Designing a nanobody against an HPt domain-containing protein

The target was an HPt domain-containing protein from Pseudomonadota.

Target sequence: MQEIFLEIAETIEQLCELTKRWTAHEDIPKSQQHECRTLGRELHKIGGESLMREAFYVARGRNPAASVIQCYWDNIGDWRW

Starting nanobody, numbered sequentially along the chain: EVQLVESGGGLVQPGGSLRLSCAASGGTLSSSLTGWFRQAPGKEREFVAAIISRTGFTAYADSVKGRFTISADNSKNTAYLQMNSLKPEDTAVYYCAKYSFGGSDDWGQGTLVTVSS

Predicted structure:
């Protein structure tokens, strides 16, 4: 299953690309909030909250403003780590 | 540059056990997706198991669930594949692979596992 490696990598990179230009002083557009939540649900389906947590760390490591992902992932599985 | 070196392959009887090691240098395994793949003669390379040790994520191919366990020792920068209840169909060259998010994937040279009476 090379697909699982590709699926994980692509989904995390999509999250990083989505959040790449987020800033702490600008509201996140609703369409981007929805896309963020869709990616969270996909990550949860692939590997639960342990995969969601890794994706969050990668995105936040590239852009600290991506910390707001936590808000958009509320109630996806047990995302209240 | 990241280098991955597999070890621990060999000849084992059906029902036996082996533990494979994947030692990394030039980069850390703890912040990456690390996995094991295998390729039997005449077949395409297939996924076996994956780990992200930072968060505890693991995944296994259905054919090895309950028999194989992937783990990592971050202090030794090494990933492991514990293979129990081995079957002849597990015979393959086993490869360790590492994907650094945003970067490239790296592969080891492979270690041969033969399961035969």
């Amino acid at each position: 299953m090379q697909e699982i490696f590709l699926e994980i990598a692509e989904t995390i990179e999509q999250l990083c690309e989505l959040t790449k230009r987020w800033t702490a002083h600008e509201d996140i557009p609703k369409s981007q909030q929805h896309e963020c939540r869709t990616l969270g649900r996909e990550l949860h389906k692939i590997g639960g909250e342990s995969l969601m947590r890794e994706a969050f760390y990668v995105a936040r490591g590239r852009n600290p403003a991506a910390s707001v992902i936590q808000c958009y992932w509320d109630n996806i599985g047990d995302w209240r780590w | 540059e990241v280098q991955l070196v597999e070890s621990g392959g060999g000849l084992v009887q059906p029902g036996g056990s082996l533990r494979l090691s994947c030692a990394a240098s030039g980069g850390t395994l703890s912040s990456s997706l690390t996995g094991w793949f295998r390729q039997a003669p005449g077949k395409e390379r297939e996924f076996v198991a994956a780990i992200i040790s930072r968060t505890g994520f693991t995944a296994y191919a259905d054919s090895v669930k309950g028999r194989f366990t992937i783990s990592a020792d971050n202090s030794k920068n090494t990933a492991y594949l514990q293979m129990n209840s081995l079957k002849p169909e597990d015979t393959a060259v086993y490869y360790c692979a590492k994907y650094s998010f945003g970067g490239s994937d790296d592969w080891g040279q492979g270690t041969l596992v033969t399961v035969s009476s």

All structures and effects on binding described here were predicted by computation, not measured by experiment.

Step 1. Leu33 in the binder's CDR1, which rested against Phe5 and Ile8 of the target, was mutated to Met. With the starting design as the reference, predicted affinity decreased sharply. The mutant could not be placed reliably on the target, so its contacts were unknown. Methionine is hydrophobic like leucine but longer and more flexible, and it may have fitted poorly among the side chains surrounding it in this design.

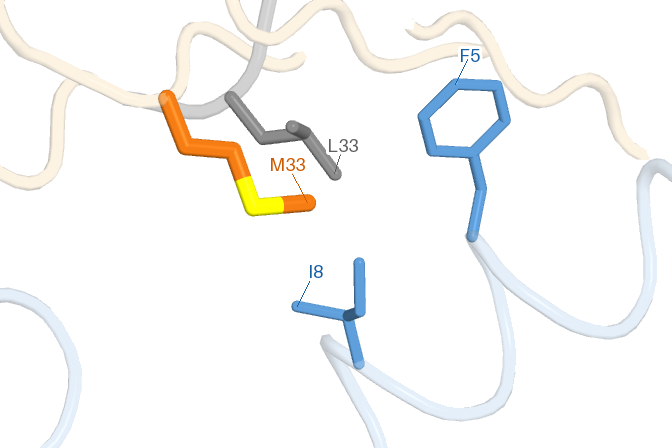
Leu33 to Met beside target Phe5 and Ile8, with the old side chain in gray, the new one in orange and target residues in blue. Throughout, dashed lines are the polar contacts of just the one model drawn; a bond that most other predictions lack is treated as absent in the text.

Step 2. Ser100 in the binder's CDR3, which had no consistent contact with the target, was changed to Asp. With this mutation in place, modelled binding stayed about level. The aspartate found no lasting partner either, which probably explains why the added charge mattered so little. The reference kept its serine.

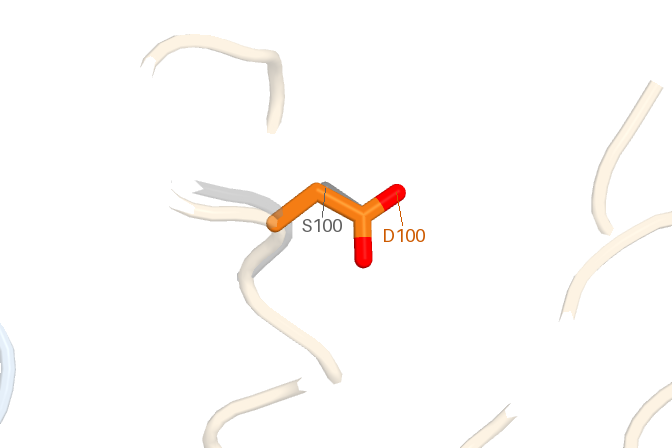
Ser100 to Asp, with no target residue near enough to be drawn.

Step 3. The next mutation was Arg54 to Gly in the binder's CDR2. The arginine formed a salt bridge with target Glu54 and lay against target Tyr57. Binding dropped, according to the model, and no dependable pose emerged. Glycine has neither a charge to pair with the glutamate nor a side chain to cover the tyrosine, so both interactions were presumably forfeited.

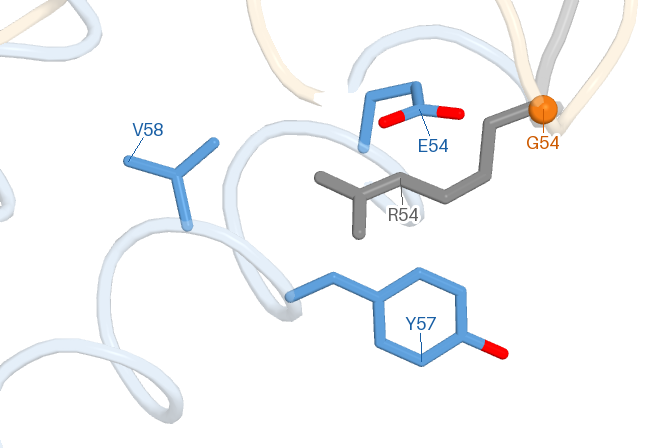
Arg54 to Gly, shown with target Glu54, Tyr57 and Val58.

Step 4. Phe57 in the binder's CDR2 touched Ile8, Gly47, Ser50 and Leu51 of the target. Once it was mutated to Ile, the predicted interaction was severely undermined. The mutant's position on the target was uncertain. Isoleucine remains hydrophobic but branches close to the backbone, and that shape may have been awkward at this point in the loop.

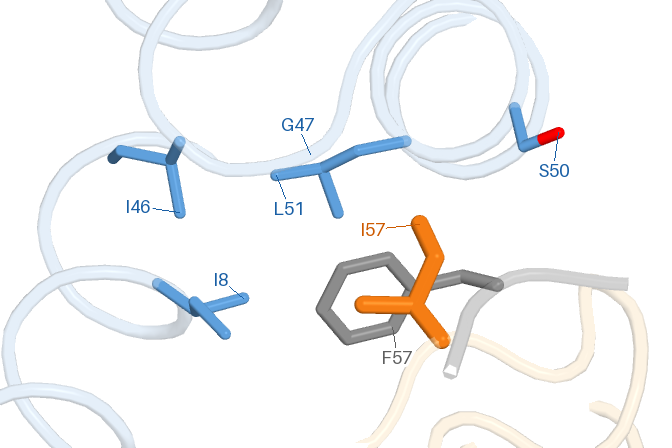
Phe57 to Ile, shown with target Ile8, Ile46, Gly47, Ser50 and Leu51.

Step 5. Ala59 in the binder's CDR2, which only grazed target Ile4, was mutated to Leu. The computed verdict was neutral. The longer side chain did pack against Ile4, but this extra hydrophobic contact apparently added too little to matter, and the mutation was not carried forward.

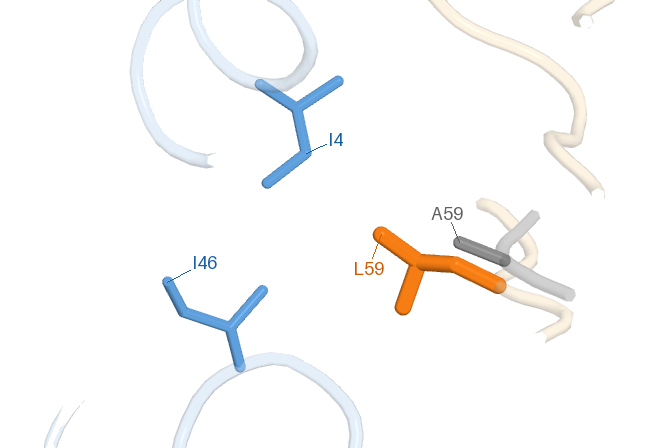
Ala59 to Leu, shown with target Ile4 and Ile46.

Step 6. Binder Phe57, lying against target Ile8, Gly47, Ser50 and Leu51, was next changed to Val. Predicted binding worsened greatly, and the model settled on no clear arrangement of the complex. Valine branches at the same carbon as isoleucine, so it may have given up the ring's contacts while introducing the same awkward bulk near the backbone.

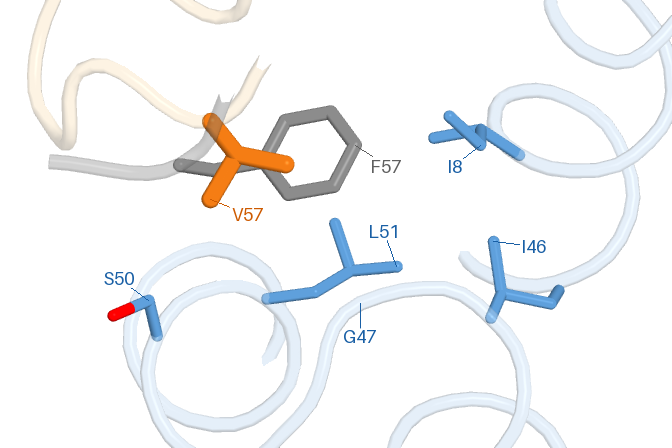
Phe57 to Val, shown with target Ile8, Ile46, Gly47, Ser50 and Leu51.

Step 7. Gly102 in the binder's CDR3, whose backbone hydrogen-bonded to target Glu13, was mutated to Leu. Predicted affinity decreased relative to the reference, and no trustworthy pose was found. Glycine permits backbone angles and close approaches that other residues do not, so adding a side chain may have disturbed the loop where it met the target.

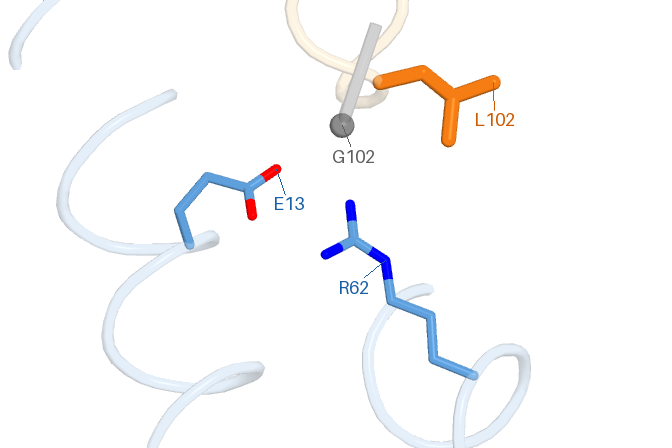
Gly102 to Leu, shown with target Glu13 and Arg62.

Step 8. Binder Leu33, in contact with target Phe5 and Ile8, was mutated to Tyr. With tyrosine in place, computed binding fell steeply. The new contacts could not be established, but a rigid ring with a polar hydroxyl was plausibly too large for this hydrophobic spot.

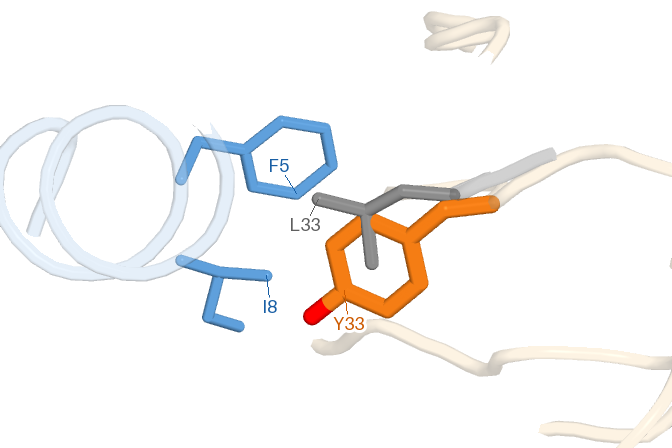
Leu33 to Tyr, overlaid on the earlier design's pose with target Phe5 and Ile8.

Step 9. Binder Phe57 was changed to His, replacing the ring that met target Ile8, Gly47, Ser50 and Leu51. In the model, binding dropped a long way, and the mutant lacked a well-defined pose. Keeping a ring was evidently not enough. Histidine may have been too polar to reproduce the phenylalanine's packing while still taking up much of its space.

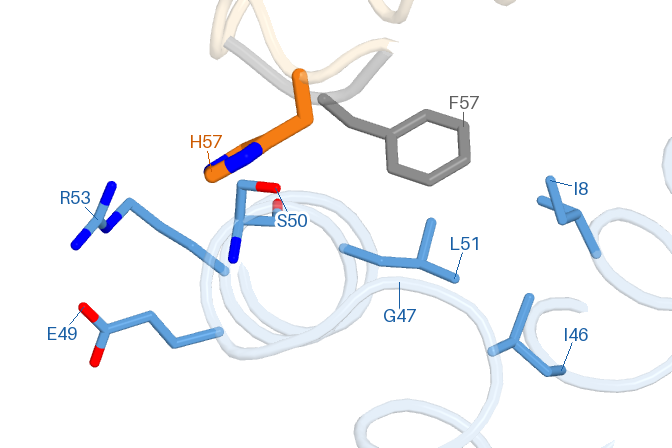
Phe57 to His, overlaid on the earlier design's pose with target Ile8, Ile46, Gly47, Glu49, Ser50, Leu51 and Arg53.

Step 10. Binder Arg54, which paired with target Glu54 and leaned on target Tyr57, was mutated to Tyr. Once this change was made, the modelled interaction was greatly weakened, and the binder's placement became unreliable. Both replacements at this position removed the positive charge, suggesting that the salt bridge mattered. Tyrosine fared worse than glycine, perhaps because its stiff ring also got in the way.

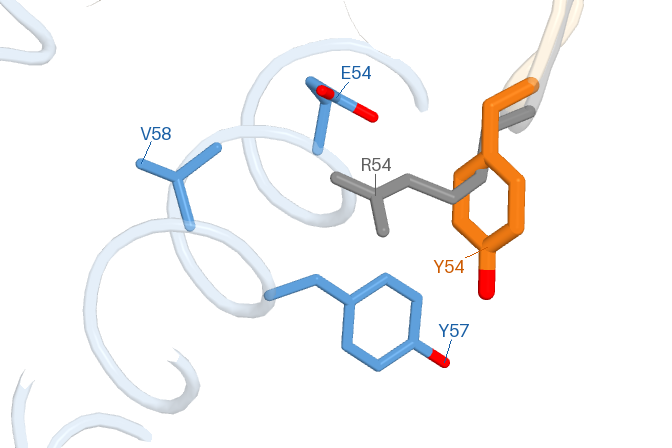
Arg54 to Tyr, shown with target Glu54, Tyr57 and Val58.

Step 11. Gly35 in the binder's CDR1, which made only marginal contact with target Phe5, was mutated to Phe. The predicted result was a large loss, with no convincing bound structure. The absence of a side chain here probably left room for the target's own phenylalanine, and a second ring would have competed for that space.

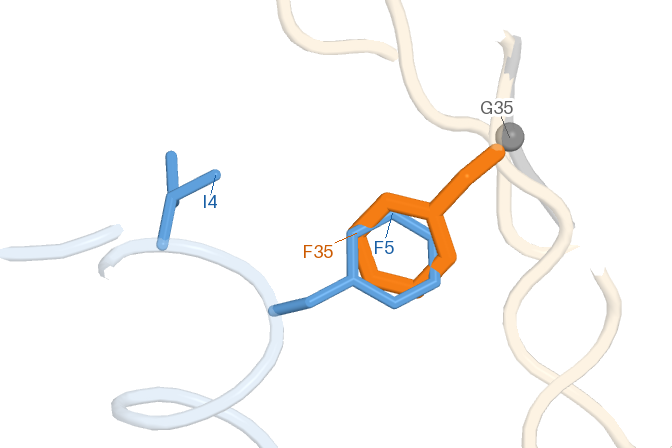
Gly35 to Phe, overlaid on the earlier design's pose with target Ile4 and Phe5.

Step 12. Tyr99 in the binder's CDR3 packed against Phe5 and Ala9 of the target. When it was mutated to Trp, predicted binding worsened. The pose was too uncertain to show new contacts. Tryptophan is also aromatic, but its broader double ring may not have fitted against this part of the target helix.

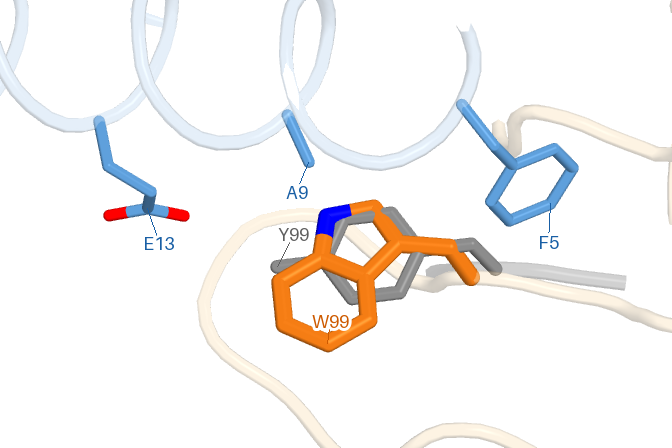
Tyr99 to Trp, shown with target Phe5, Ala9 and Glu13.

Step 13. Asp105 in the binder's CDR3, which had no persistent contact with the target, was mutated to Ile. Predicted affinity increased, and this design became the reference. Ile105 packed against target Phe5, and binder Tyr99 gained a hydrogen bond to target Glu13. Meanwhile binder Phe47 lost its contact with target Phe5, as did binder Phe101 with target Ile8. The gain probably came from replacing a charged group with a hydrophobic one beside the target's aromatic ring.

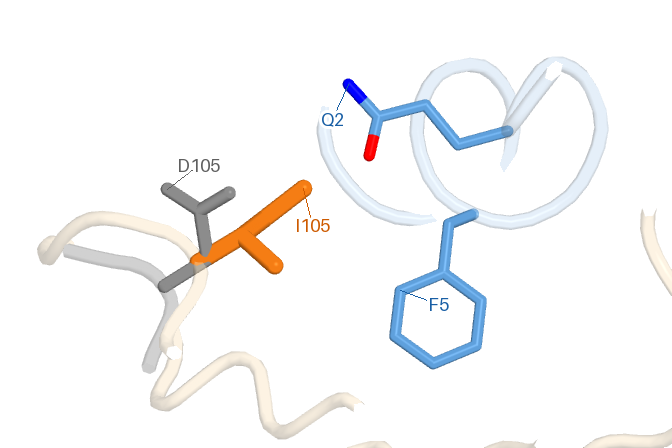
Asp105 to Ile, shown with target Gln2 and Phe5.

Step 14. Binder Leu33, still touching target Phe5 and Ile8, was again mutated to Met, now in the presence of Ile105. With methionine in place, modelled binding stayed about level. Met33 kept both contacts, although the hydrogen bond from binder Tyr99 to target Glu13 disappeared. The substitution that had been so costly in step 1 was tolerated, perhaps because Ile105 helped hold the complex together. The reference retained Leu33.

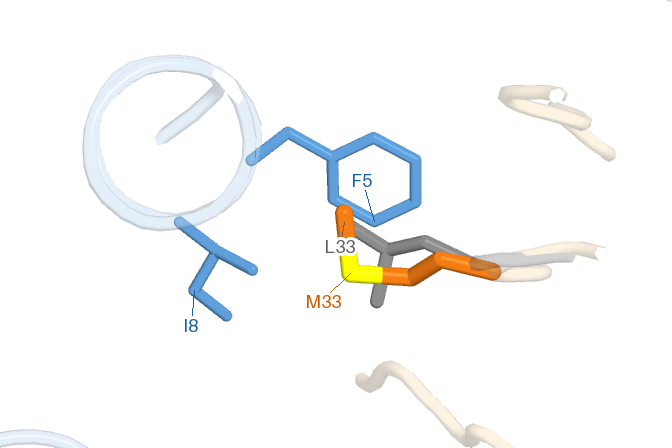
Leu33 to Met, shown with target Phe5 and Ile8.

Step 15. Binder Gly102, with its backbone hydrogen bond to target Glu13, was changed to Arg. Binding dropped markedly in the prediction. The new arginine lay close to target Arg62, bringing two positive charges together. Binder Phe47 regained target Phe5 and binder Tyr99 packed on target Glu13, while binder Phe57 lost touch with target Ser50. Charge repulsion probably compounded the difficulty, already suggested by leucine, of fitting a side chain here.

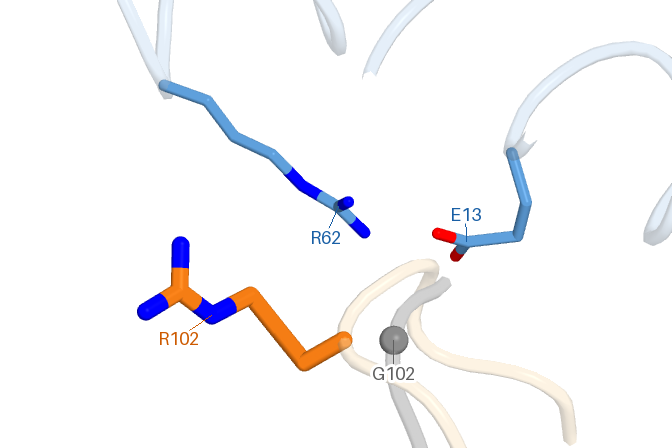
Gly102 to Arg, shown with target Glu13 and Arg62.

Step 16. Binder Phe57, whose ring lay against target Ile8, Gly47, Ser50 and Leu51, was mutated to Ser. Once this was done, the predicted interaction was greatly strengthened, and the mutant became the reference. Ser57 itself only brushed target Ser50, but its neighbors rearranged. Binder Ile52 now packed on target Ser50 and Leu51, and binder Arg54 on target Glu54. Binder Leu33 lost target Ile8, and binder Thr55 lost both its contact with target Arg53 and its hydrogen bond to the Ser50 backbone. A small, unbranched residue may have let CDR2 settle against the helix in a way that Ile, Val and His did not. Those three had been tested without Ile105, however, so the background may also have contributed.

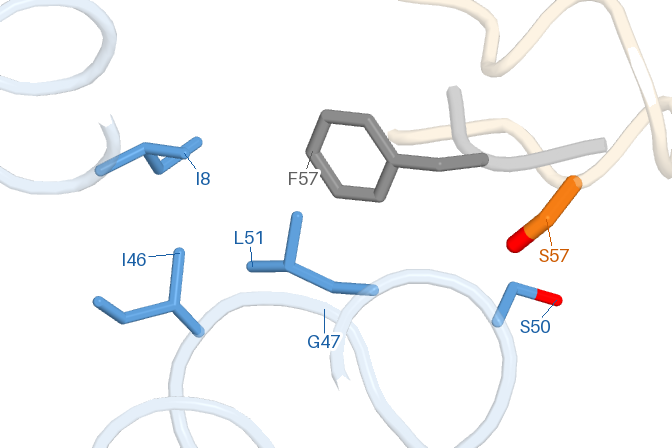
Phe57 to Ser, shown with target Ile8, Ile46, Gly47, Ser50 and Leu51.

Step 17. Binder Ile105, which by now touched both Phe5 and Leu6 of the target, was mutated to Tyr. The computed verdict was a heavy loss, and no reliable pose remained. Taken with the earlier change from aspartate, this suggested that the site suited a compact hydrophobic side chain better than a charge or a long aromatic group.

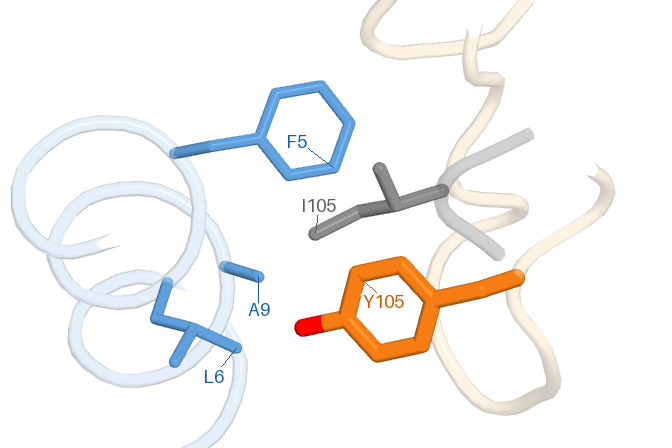
Ile105 to Tyr, shown with target Phe5, Leu6 and Ala9.

Step 18. Binder Tyr99, which in the reference covered target Phe5, Ile8, Ala9 and Ile12, was mutated to Gly. Modelled binding worsened severely, leaving the binder's position unresolved. Removing the ring presumably uncovered a broad hydrophobic stretch of the helix. Since tryptophan had also been unfavorable, tyrosine appeared to be about the size this site accommodated.

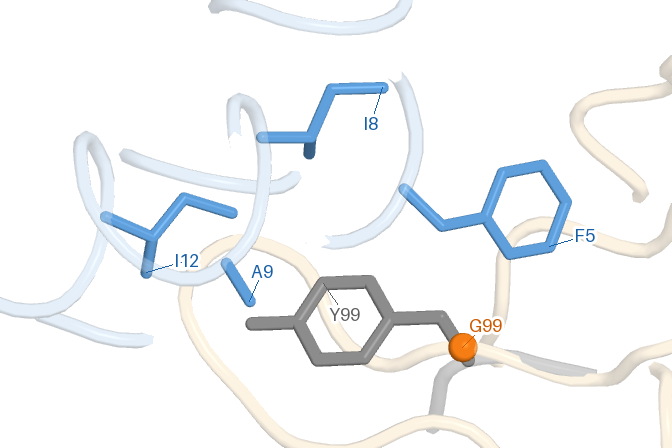
Tyr99 to Gly, overlaid on the earlier design's pose with target Phe5, Ile8, Ala9 and Ile12.

Step 19. Binder Leu33, which now touched only Phe5 on the target, was mutated to Met alongside Ser57 and Ile105. Predicted affinity increased over the reference, and the mutation was kept. Met33 reached both target Phe5 and Ile8, although binder Phe101 lost its contact with target Ile12. Methionine's extra length probably helped because leucine had stopped reaching Ile8 after step 16. In steps 1 and 14, leucine already made that contact and there had been no gap to fill.

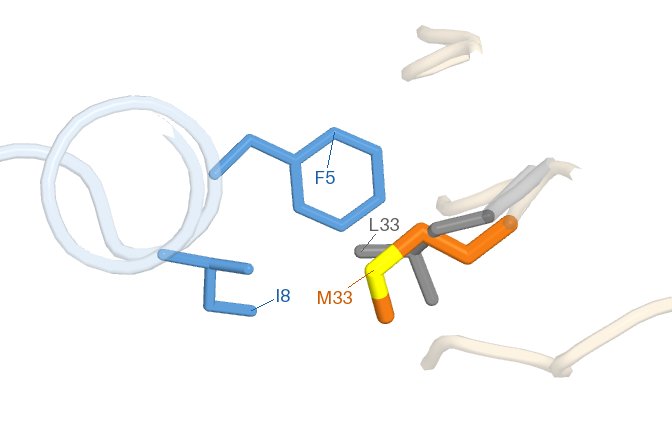
Leu33 to Met, shown with target Phe5 and Ile8.

The design from step 19 was the best overall. It carried Leu33 to Met, Phe57 to Ser and Asp105 to Ile, had a confidently modelled interface, and was predicted to bind far better than the starting nanobody.

Final sequence: EVQLVESGGGLVQPGGSLRLSCAASGGTLSSSMTGWFRQAPGKEREFVAAIISRTGSTAYADSVKGRFTISADNSKNTAYLQMNSLKPEDTAVYYCAKYSFGGSIDWGQGTLVTVSS

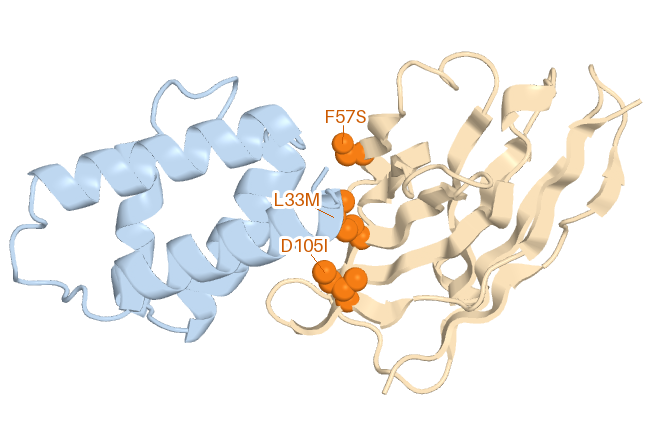
The whole final complex, with the target in pale blue, the binder in pale orange and the side chains that differ from the start as orange spheres.

For this target, the predictions favored a close hydrophobic fit around Phe5 and its helical neighbors Ile4, Ile8, Ala9 and Ile12. Binder Met33, Phe37, Ala50, Ala97, Tyr99 and Ile105 all met target Phe5, while binder Phe37 and Phe47 covered target Ile4. The preferred binder residues were tyrosine at 99, a compact hydrophobic side chain at 105 and glycine at 35. Methionine at 33 was an advantage only when Ser57 and Ile105 were both present.

On the target helix bearing Ser50, Leu51, Glu54 and Tyr57, the predictions favored a positive charge at binder position 54 to pair with the glutamate. They also favored a small serine at binder position 57, at least alongside Ile105, with binder Ile52 and Phe101 supplying hydrophobic contact. Hydrogen bonds from binder Ser31 to target Glu54, binder Thr55 to target Ser50, and the backbone of binder Gly102 to target Arg62 completed the modelled interface.

The predictions argued against large rings at binder positions 33, 35 and 105, against Trp or Gly at 99, and against losing the arginine at 54. Ile, Val and His at 57 were unfavorable in the starting design, as were both side chains tried at 102, especially a positive one near target Arg62.